# Mutating a nanobody against a GyrI-like protein

The surface this nanobody covers is largely helical, with tryptophans, tyrosines and small aliphatic side chains lying beside a few charged groups. It belongs to our target, a GyrI-like domain-containing protein from Pseudomonadota.

Target sequence: MEVVEQGGMTVAGVLVQAPWQRLWDEVPKAWQQVFQRAPELQALQQGPFMDVSLGLVDSAYLQLVGVRLREGAAVPRGFTAVHIPAQKLLRHRHVGPAAGIADSFGAMYAWARRHGVALGDFKLDFGYLPSGDETEHELLAGLLPEVAWRSAHAG

Starting nanobody: QVQLAESGGGLVQAGGSLRLSCAASGRTSSLYAMGWFRQAPGKERDFVAGIMLSDGSTYYADSVKGRFTITRDNYKNTLYLQMDSLKPEDTAVYYCKGGYYGSGPDPFKTVWGQGTLVTVSS

Computed backbone of the complex, before any changes:
């Protein structure tokens, strides 16, 4: 567990905007769309596939699944892109299968409470593979007050 | 895999109370969320209440806020729905839903229980 300075990034992928109870069904569909395009994304991506919890907007949760774009890469047709500004994040390396990620996030929030660190709803999760055979993830949670993300232009 | 089993349904008079239970079994450490849905005859399944297992945050449909309370016993892997001030329009089959991490090309999976009938008489 460590607080790090994370540089800004552009994330492109499939955006899910839905009430909390619909994320359960919509996020898997978004991943299917992303993984179907994995060969195209290899030339554009910086690092592994990733998931961004962008928070609550107008009573809907925003979840973006996709890739961090390399500098100068074009946004793939039909993908949504967002810019995440440089900010402080709590970082944790999750070692193991994806089945343990919820426990790892729980440990991050517990650690933050013990150390007087205020976390919000913004989260990053790097390490997904189309095969589902990944052995680790890099998990990050945003400190309060939250730093605003913004839409990036397609194209 | 995760399996879910509901219990606690039955017949109750309007204004009464019931407590539903949902026992989770199998690979329960992979659960990230649990919730209750209900389906009245001829209608779609509607959300009732949910809980995120990472931080314990709870979510309620507007129609049940203030009347229903969702809680979880992590040690027993059991989800509860306390239903108070019941109304005839709460009559439905109540389903437990779990969200869990899977393996393979679909990293997020869901599972439903078999349902438990709640009938609220006037």
């Amino acid at each position: 567990m460590e607080v790090v300075e994370q540089g800004g990034m552009t994330v492109a992928g499939v955006l899910v905007q839905a009430p909390w109870q619909r994320l359960w069904d919509e996020v898997p569909k978004a991943w299917q769309q992303v993984f179907q395009r994995a060969p195209e994304l290899q030339a554009l991506q910086q690092g592994p596939f990733m998931d961004v919890s962008l928070g609550l907007v107008d009573s809907a949760y925003l979840q973006l699944v996709g890739v961090r774009l390399r500098e100068g890469a074009a946004v793939p047709r039909g993908f949504t892109a967002v810019h995440i500004p440089a900010q402080k994040l709590l970082r944790h390396r999750h070692v193991g299968p994806a089945a343990g990620i919820a426990d790892s996030f729980g440990a991050m929030y517990a650690w933050a409470r013990r150390h007087g660190v205020a976390l919000g709803d913004f989260k990053l999760d790097f390490g997904y593979l189309p095969s589902g055979d990944e052995t680790e993830h890099e998990l990050l949670a945003g400190l309060l007050p939250e730093v605003a993300w913004r839409s990036a232009h397609a194209g | 895999q995760v399996q879910l089993a509901e219990s606690g349904g039955g017949l109750v008079q309007a204004g009464g109370s019931l407590r539903l239970s949902c026992a989770a079994s199998g690979r329960t450490s992979s659960l990230y969320a649990m919730g209750w849905f209900r389906q009245a005859p001829g209608k779609e399944r509607d959300f009732v209440a949910g809980i995120m297992l990472s931080d314990g945050s709870t979510y309620y449909a507007d129609s049940v806020k203030g009347r229903f309370t969702i809680t979880r016993d992590n040690y027993k892997n059991t989800l509860y729905l306390q239903m108070d001030s019941l109304k005839p329009e709460d009559t439905a089959v109540y389903y437990c839903k779990g969200g869990y991490y899977g393996s393979g090309p679909d990293p997020f999976k869901t599972v439903w229980g078999q349902g438990t009938l709640v009938t609220v008489s006037s």

Every complex here is a computed model, and every binding outcome is a prediction drawn from such models, not a measurement. Each variant is made from, and compared with, the baseline, meaning the best design so far. Numbering is sequential along each chain, and residues belong to the binder unless assigned to the target.

## Tyrosine 101 to arginine

Tyr101, in CDR3, rests against target Ala98, Ala99, Ile101 and Ala102. The predicted change in binding is essentially none, so the baseline stays.

The binder shifts, and Arg101 forms a salt bridge with target Glu134 and a hydrogen bond to the backbone of target Leu129. Ser29 gains backbone hydrogen bonds, while Ser30, Ala33 and Pro107 lose some packing. Gains and losses plausibly cancel.

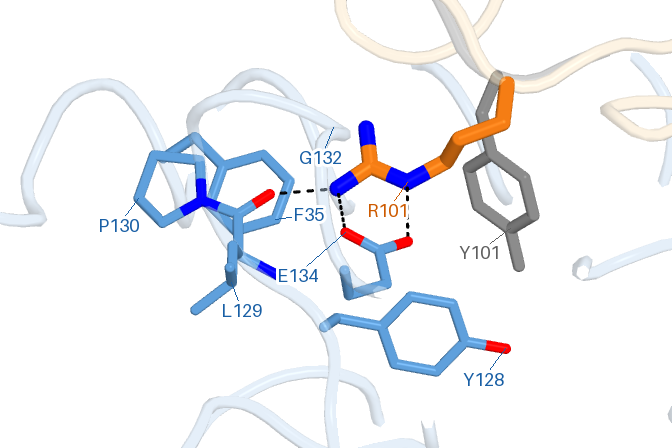
Tyrosine 101 (gray) to arginine (orange), with target residues including Leu129 and Glu134 in blue. Throughout, dashed lines are the polar contacts of just the one model drawn; some don't hold up in repeat predictions, and the text doesn't count them.

## Tyrosine 59 to arginine

In CDR2, Tyr59 lies against target Trp20 and Tyr61. Relative to the baseline, this variant is predicted to bind worse. Its placement is uncertain, but a flexible, charged chain may replace a ring poorly among aromatic neighbors.

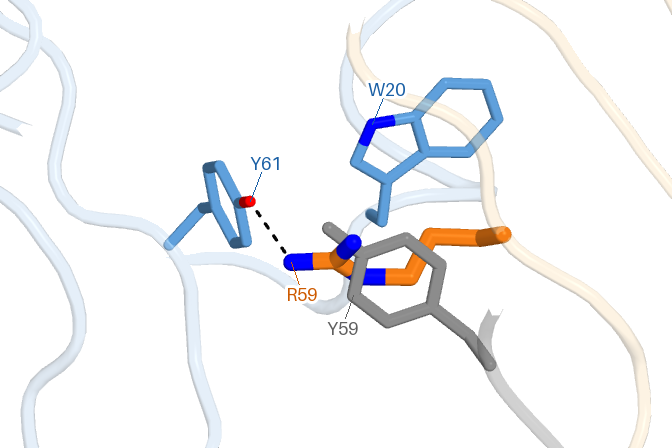
Tyrosine 59 to arginine, beside target Trp20 and Tyr61.

## Leucine 31 to aspartate

Leu31, in CDR1, only grazes target Ala102. Think of this mutation as a large downgrade to predicted binding. No reliable complex emerges, and so slight a contact does not explain the loss.

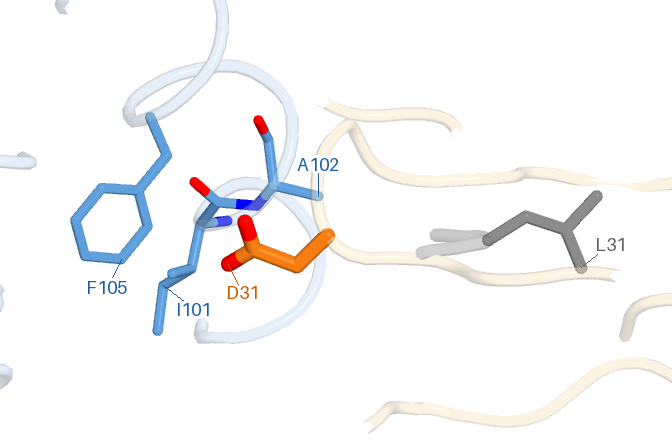
Leucine 31 to aspartate, with target Ile101, Ala102 and Phe105.

## Threonine 110 to glycine

Thr110, in CDR3, sits against target Trp24. As a result of the mutation, much predicted affinity is lost. The binding geometry is unresolved, though glycine presumably gives up that packing and loosens the loop.

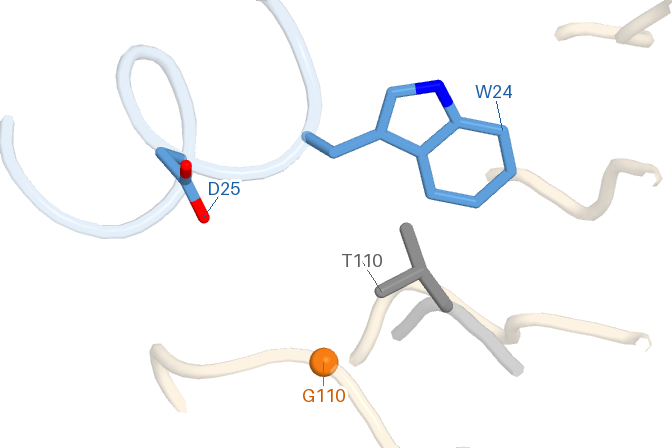
Threonine 110 to glycine, near target Trp24 and Asp25.

## Methionine 34 to isoleucine

Met34, in CDR1, brushes target Trp20 and Trp24. If we introduce isoleucine, we can expect much looser binding. The model offers no dependable contacts; perhaps branching disturbs the nanobody's own packing.

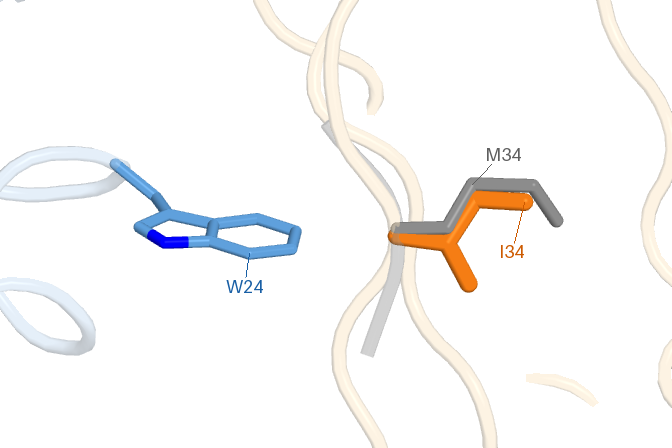
Methionine 34 to isoleucine, with target Trp24.

## Serine 29 to arginine, leucine 31 to isoleucine, glycine 98 to asparagine

The original contacts are light: Ser29 with target Ala99 and Asp103, Leu31 with target Ala102, and CDR3's Gly98 with target Trp24. I'd call this combination a predicted loser for binding. It cannot be placed confidently, and no single mutation can be blamed.

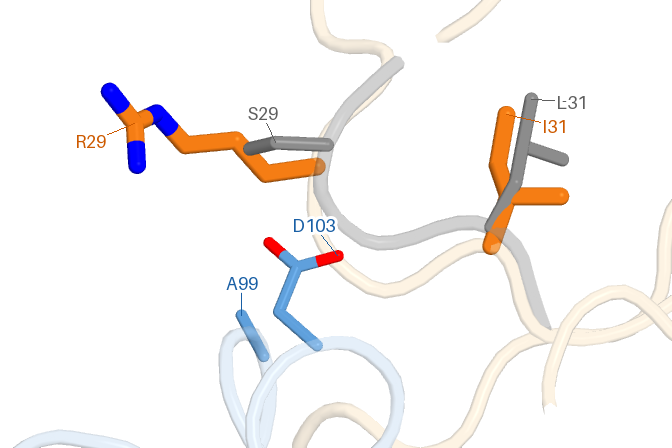
Serine 29 to arginine and leucine 31 to isoleucine, with target Ala99 and Asp103.

## Arginine 27 to valine, isoleucine 51 to valine, serine 54 to arginine

Arg27, in CDR1, skims target Ala99. In CDR2, Ile51 just reaches target Trp20, and Ser54 target Ala102 and Gly106. The predicted change in binding is a large decrease. Without a trustworthy complex, the contacts leave the cause open.

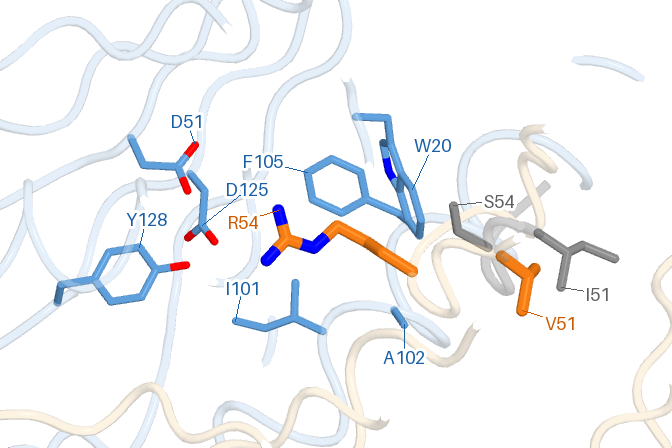
Serine 54 to arginine and isoleucine 51 to valine, with target Trp20, Ala102 and Phe105.

## Serine 30 to lysine, proline 107 to lysine, threonine 110 to serine

Ser30 meets target Ala99, Pro107 nestles against target Trp31 and Tyr128, and Thr110 contacts target Trp24. Relative to the baseline, predicted binding is far worse. No clear arrangement emerges; replacing three packing residues together may remove too much fit.

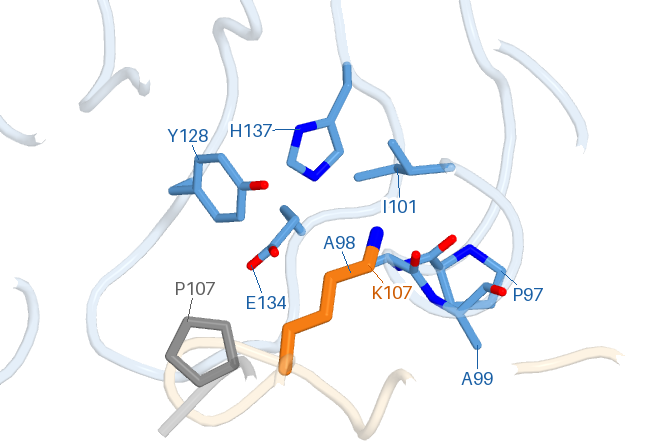
Proline 107 to lysine, with target residues including Ile101, Tyr128 and Glu134.

## Alanine 33 to threonine

Ala33, in CDR1, tucks against target Trp20 and Trp24. Think of threonine as a severe downgrade to modeled binding. Its contacts are uncertain, but the two rings probably leave room for little beyond a methyl group.

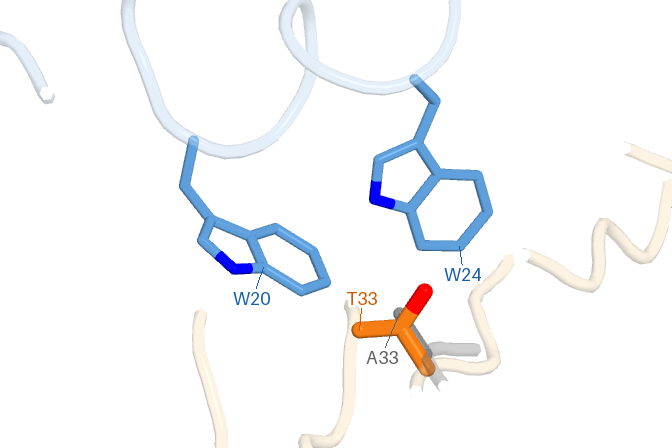
Alanine 33 to threonine, beside target Trp20 and Trp24.

## Methionine 52 to isoleucine

Met52, in CDR2, leans on target Trp20. As a result of this mutation, computed affinity falls sharply. The binder finds no convincing position, possibly because a chain branched near the backbone fits poorly beside the ring.

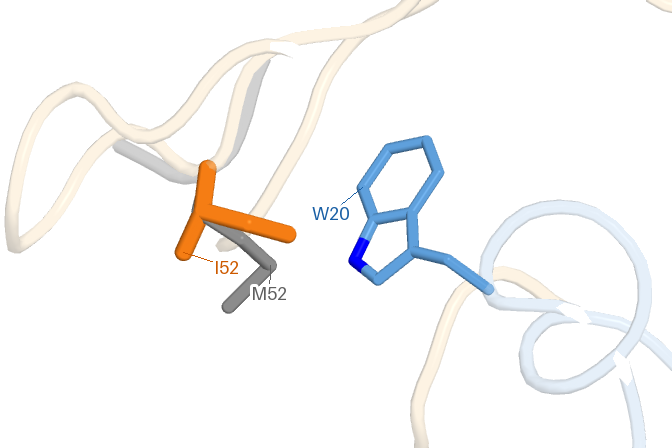
Methionine 52 to isoleucine, with target Trp20.

## Methionine 52 to glutamate

Again we start from Met52 against target Trp20. If we introduce glutamate, we see tighter predicted binding, and this variant becomes the baseline.

Glu52 keeps the packing and adds a hydrogen bond to target Trp20, while Pro107 gains contact with target Phe35. Unlike isoleucine, glutamate shares methionine's unbranched stem, which may preserve the fit while offering an acceptor to the indole NH.

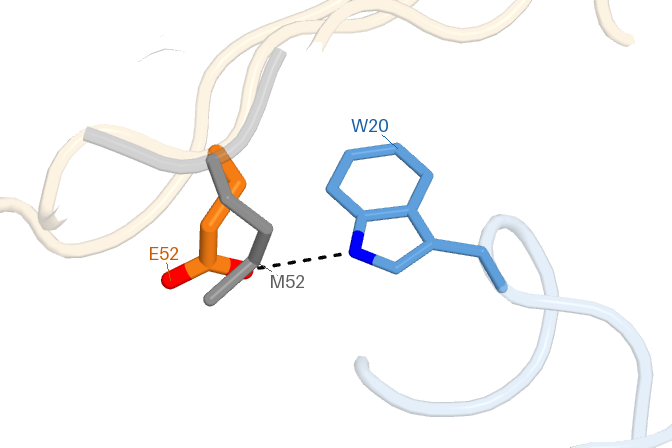
Methionine 52 to glutamate, with target Trp20.

## Tyrosine 101 to arginine, glycine 102 to threonine, aspartate 106 to asparagine

In this baseline's CDR3, Tyr101 rests on target Ala98 and Ile101, Gly102 has no stable partner, and Asp106 grazes target Gln32. I'd call this set a big winner for predicted binding. All three mutations join Glu52 in the baseline.

Arg101 lies along target Ile101, forms a salt bridge with target Asp125 and hydrogen-bonds to target Tyr128. Thr102 and Asn106 merely brush target Ala98 and Pro28, respectively. The Glu52 hydrogen bond disappears, as does some packing by Pro107 and Phe108.

Arginine's long stem and charged tip seem suited to this mixed patch. Yet it is neutral alone in the starting design, so the gain may depend on its companions or on Glu52.

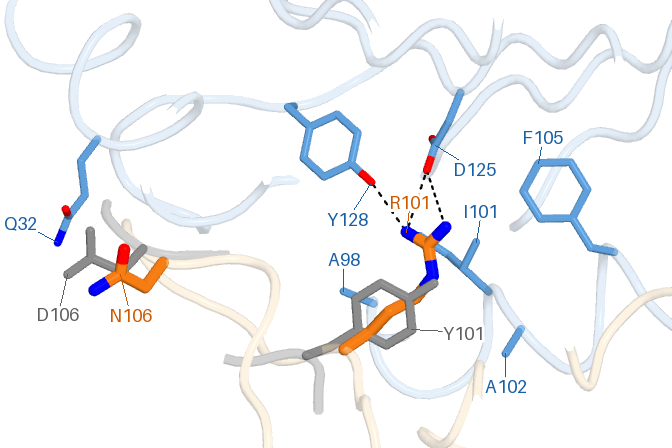
Tyrosine 101 to arginine and aspartate 106 to asparagine, with target Gln32, Ile101, Asp125 and Tyr128.

## Arginine 27 to asparagine, serine 29 to tyrosine, glycine 104 to phenylalanine

Arg27 lightly touches target Ala99, Ser29 skims target Ala99, Ala102 and Asp103, and CDR3's Gly104 grazes target Ser131 and Gly132. The predicted change in binding is a steep decrease.

Asn27 has no lasting contact. Tyr29 packs against target Pro97 and Ala99, and Phe104 against target Phe35, Gln36 and Pro130, each adding a backbone hydrogen bond. However, Phe37 leaves target Trp24 and Pro107 leaves target Tyr128. New contacts at the rim may come at the center's expense.

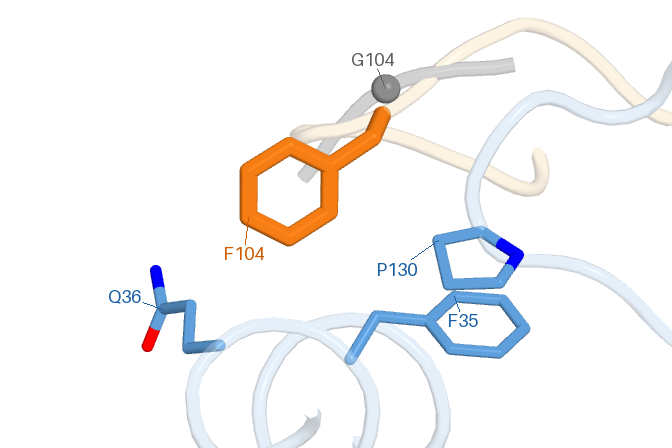
Glycine 104 to phenylalanine, with target Phe35, Gln36 and Pro130.

## Serine 29 to aspartate, tyrosine 32 to leucine, isoleucine 51 to leucine

Ser29 makes those same light contacts, CDR1's Tyr32 brushes target Trp24 and Ala102, and Ile51 grazes target Trp20. Relative to the baseline, this variant is expected to bind far worse.

Asp29 makes a backbone hydrogen bond with target Ala99, Leu32 meets target Ala98, and Leu51 stays marginal. Arg101 gains a salt bridge to target Glu134 but leaves target Ile101, and Ser30 and Phe37 lose packing. The binder may be seated less well.

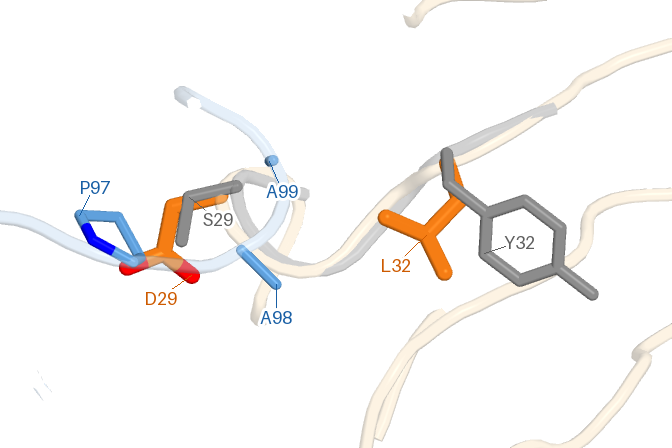
Serine 29 to aspartate and tyrosine 32 to leucine, with target Pro97, Ala98 and Ala99.

## Tyrosine 32 to leucine

Now Tyr32, with its faint contacts to target Trp24 and Ala102, changes alone. Think of this as a major downgrade to predicted binding.

Leu32 holds no steady contact. Although the Glu52 hydrogen bond returns and some new packing appears, Ser30, Phe37 and Ser54 lose target Ala99, Trp24 and Phe105, respectively. The tyrosine may brace the binding loops.

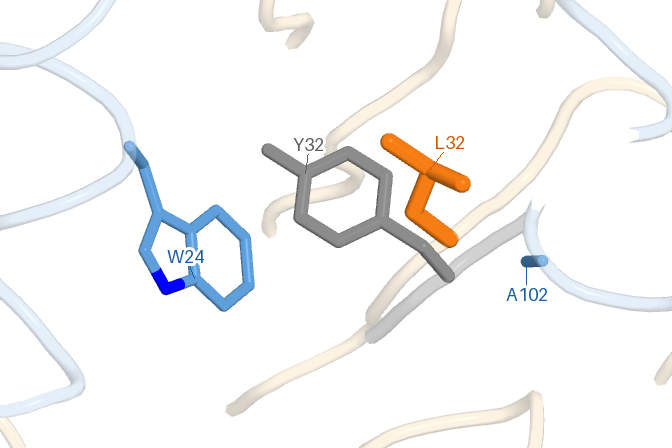
Tyrosine 32 to leucine, with target Trp24 and Ala102.

## Asparagine 106 to alanine

Asn106 just reaches target Pro28. As a result of the mutation, predicted affinity is lost. Ala106 has no persistent partner, and Phe37 parts from target Trp24. An effect on loop shape is possible, but the contacts do not establish it.

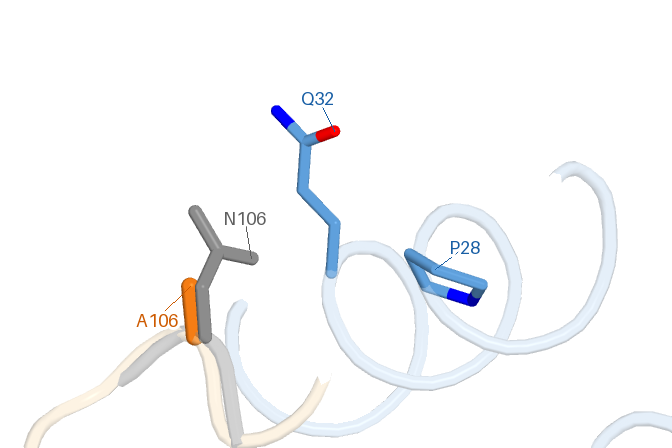
Asparagine 106 to alanine, with target Pro28 and Gln32.

## The resulting design and the target's preferences

The best design carries methionine 52 to glutamate, tyrosine 101 to arginine, glycine 102 to threonine and aspartate 106 to asparagine. It is predicted to bind far better than the start, with a confidently modeled interface.

Final sequence: QVQLAESGGGLVQAGGSLRLSCAASGRTSSLYAMGWFRQAPGKERDFVAGIELSDGSTYYADSVKGRFTITRDNYKNTLYLQMDSLKPEDTAVYYCKGGYRTSGPNPFKTVWGQGTLVTVSS

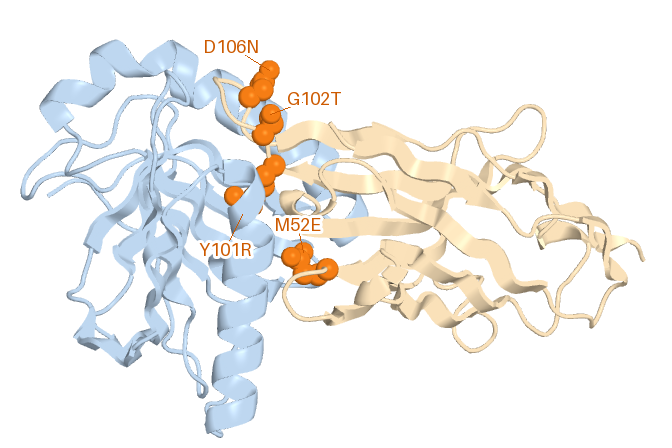
The final complex, with the target pale blue, the binder pale orange and the mutated side chains as orange spheres.

The predictions favor close packing around target Trp20 and Trp24, supplied by small Ala33, Thr110, aromatic Tyr59 and the framework rings Phe37 and Phe47. Lys97 also lies against target Trp24 and pairs with target Asp25. At position 52, glutamate is preferred to methionine, although its hydrogen bond does not persist.

Nonpolar Pro107 and Phe108 cover target Trp31 and Tyr128, while Ser30, Ser54 and Asp55 meet target Ala99, Phe105 and Tyr109, respectively. Arg101, reaching target Asp125, is favored in company with Thr102 and Asn106.

The predictions disfavor branching near the backbone at positions 33, 34 and 52, arginine at 59 and glycine at 110. They also caution against trading central packing for rim contacts, or treating lightly touching residues such as Leu31, Tyr32 and Asn106 as free to change.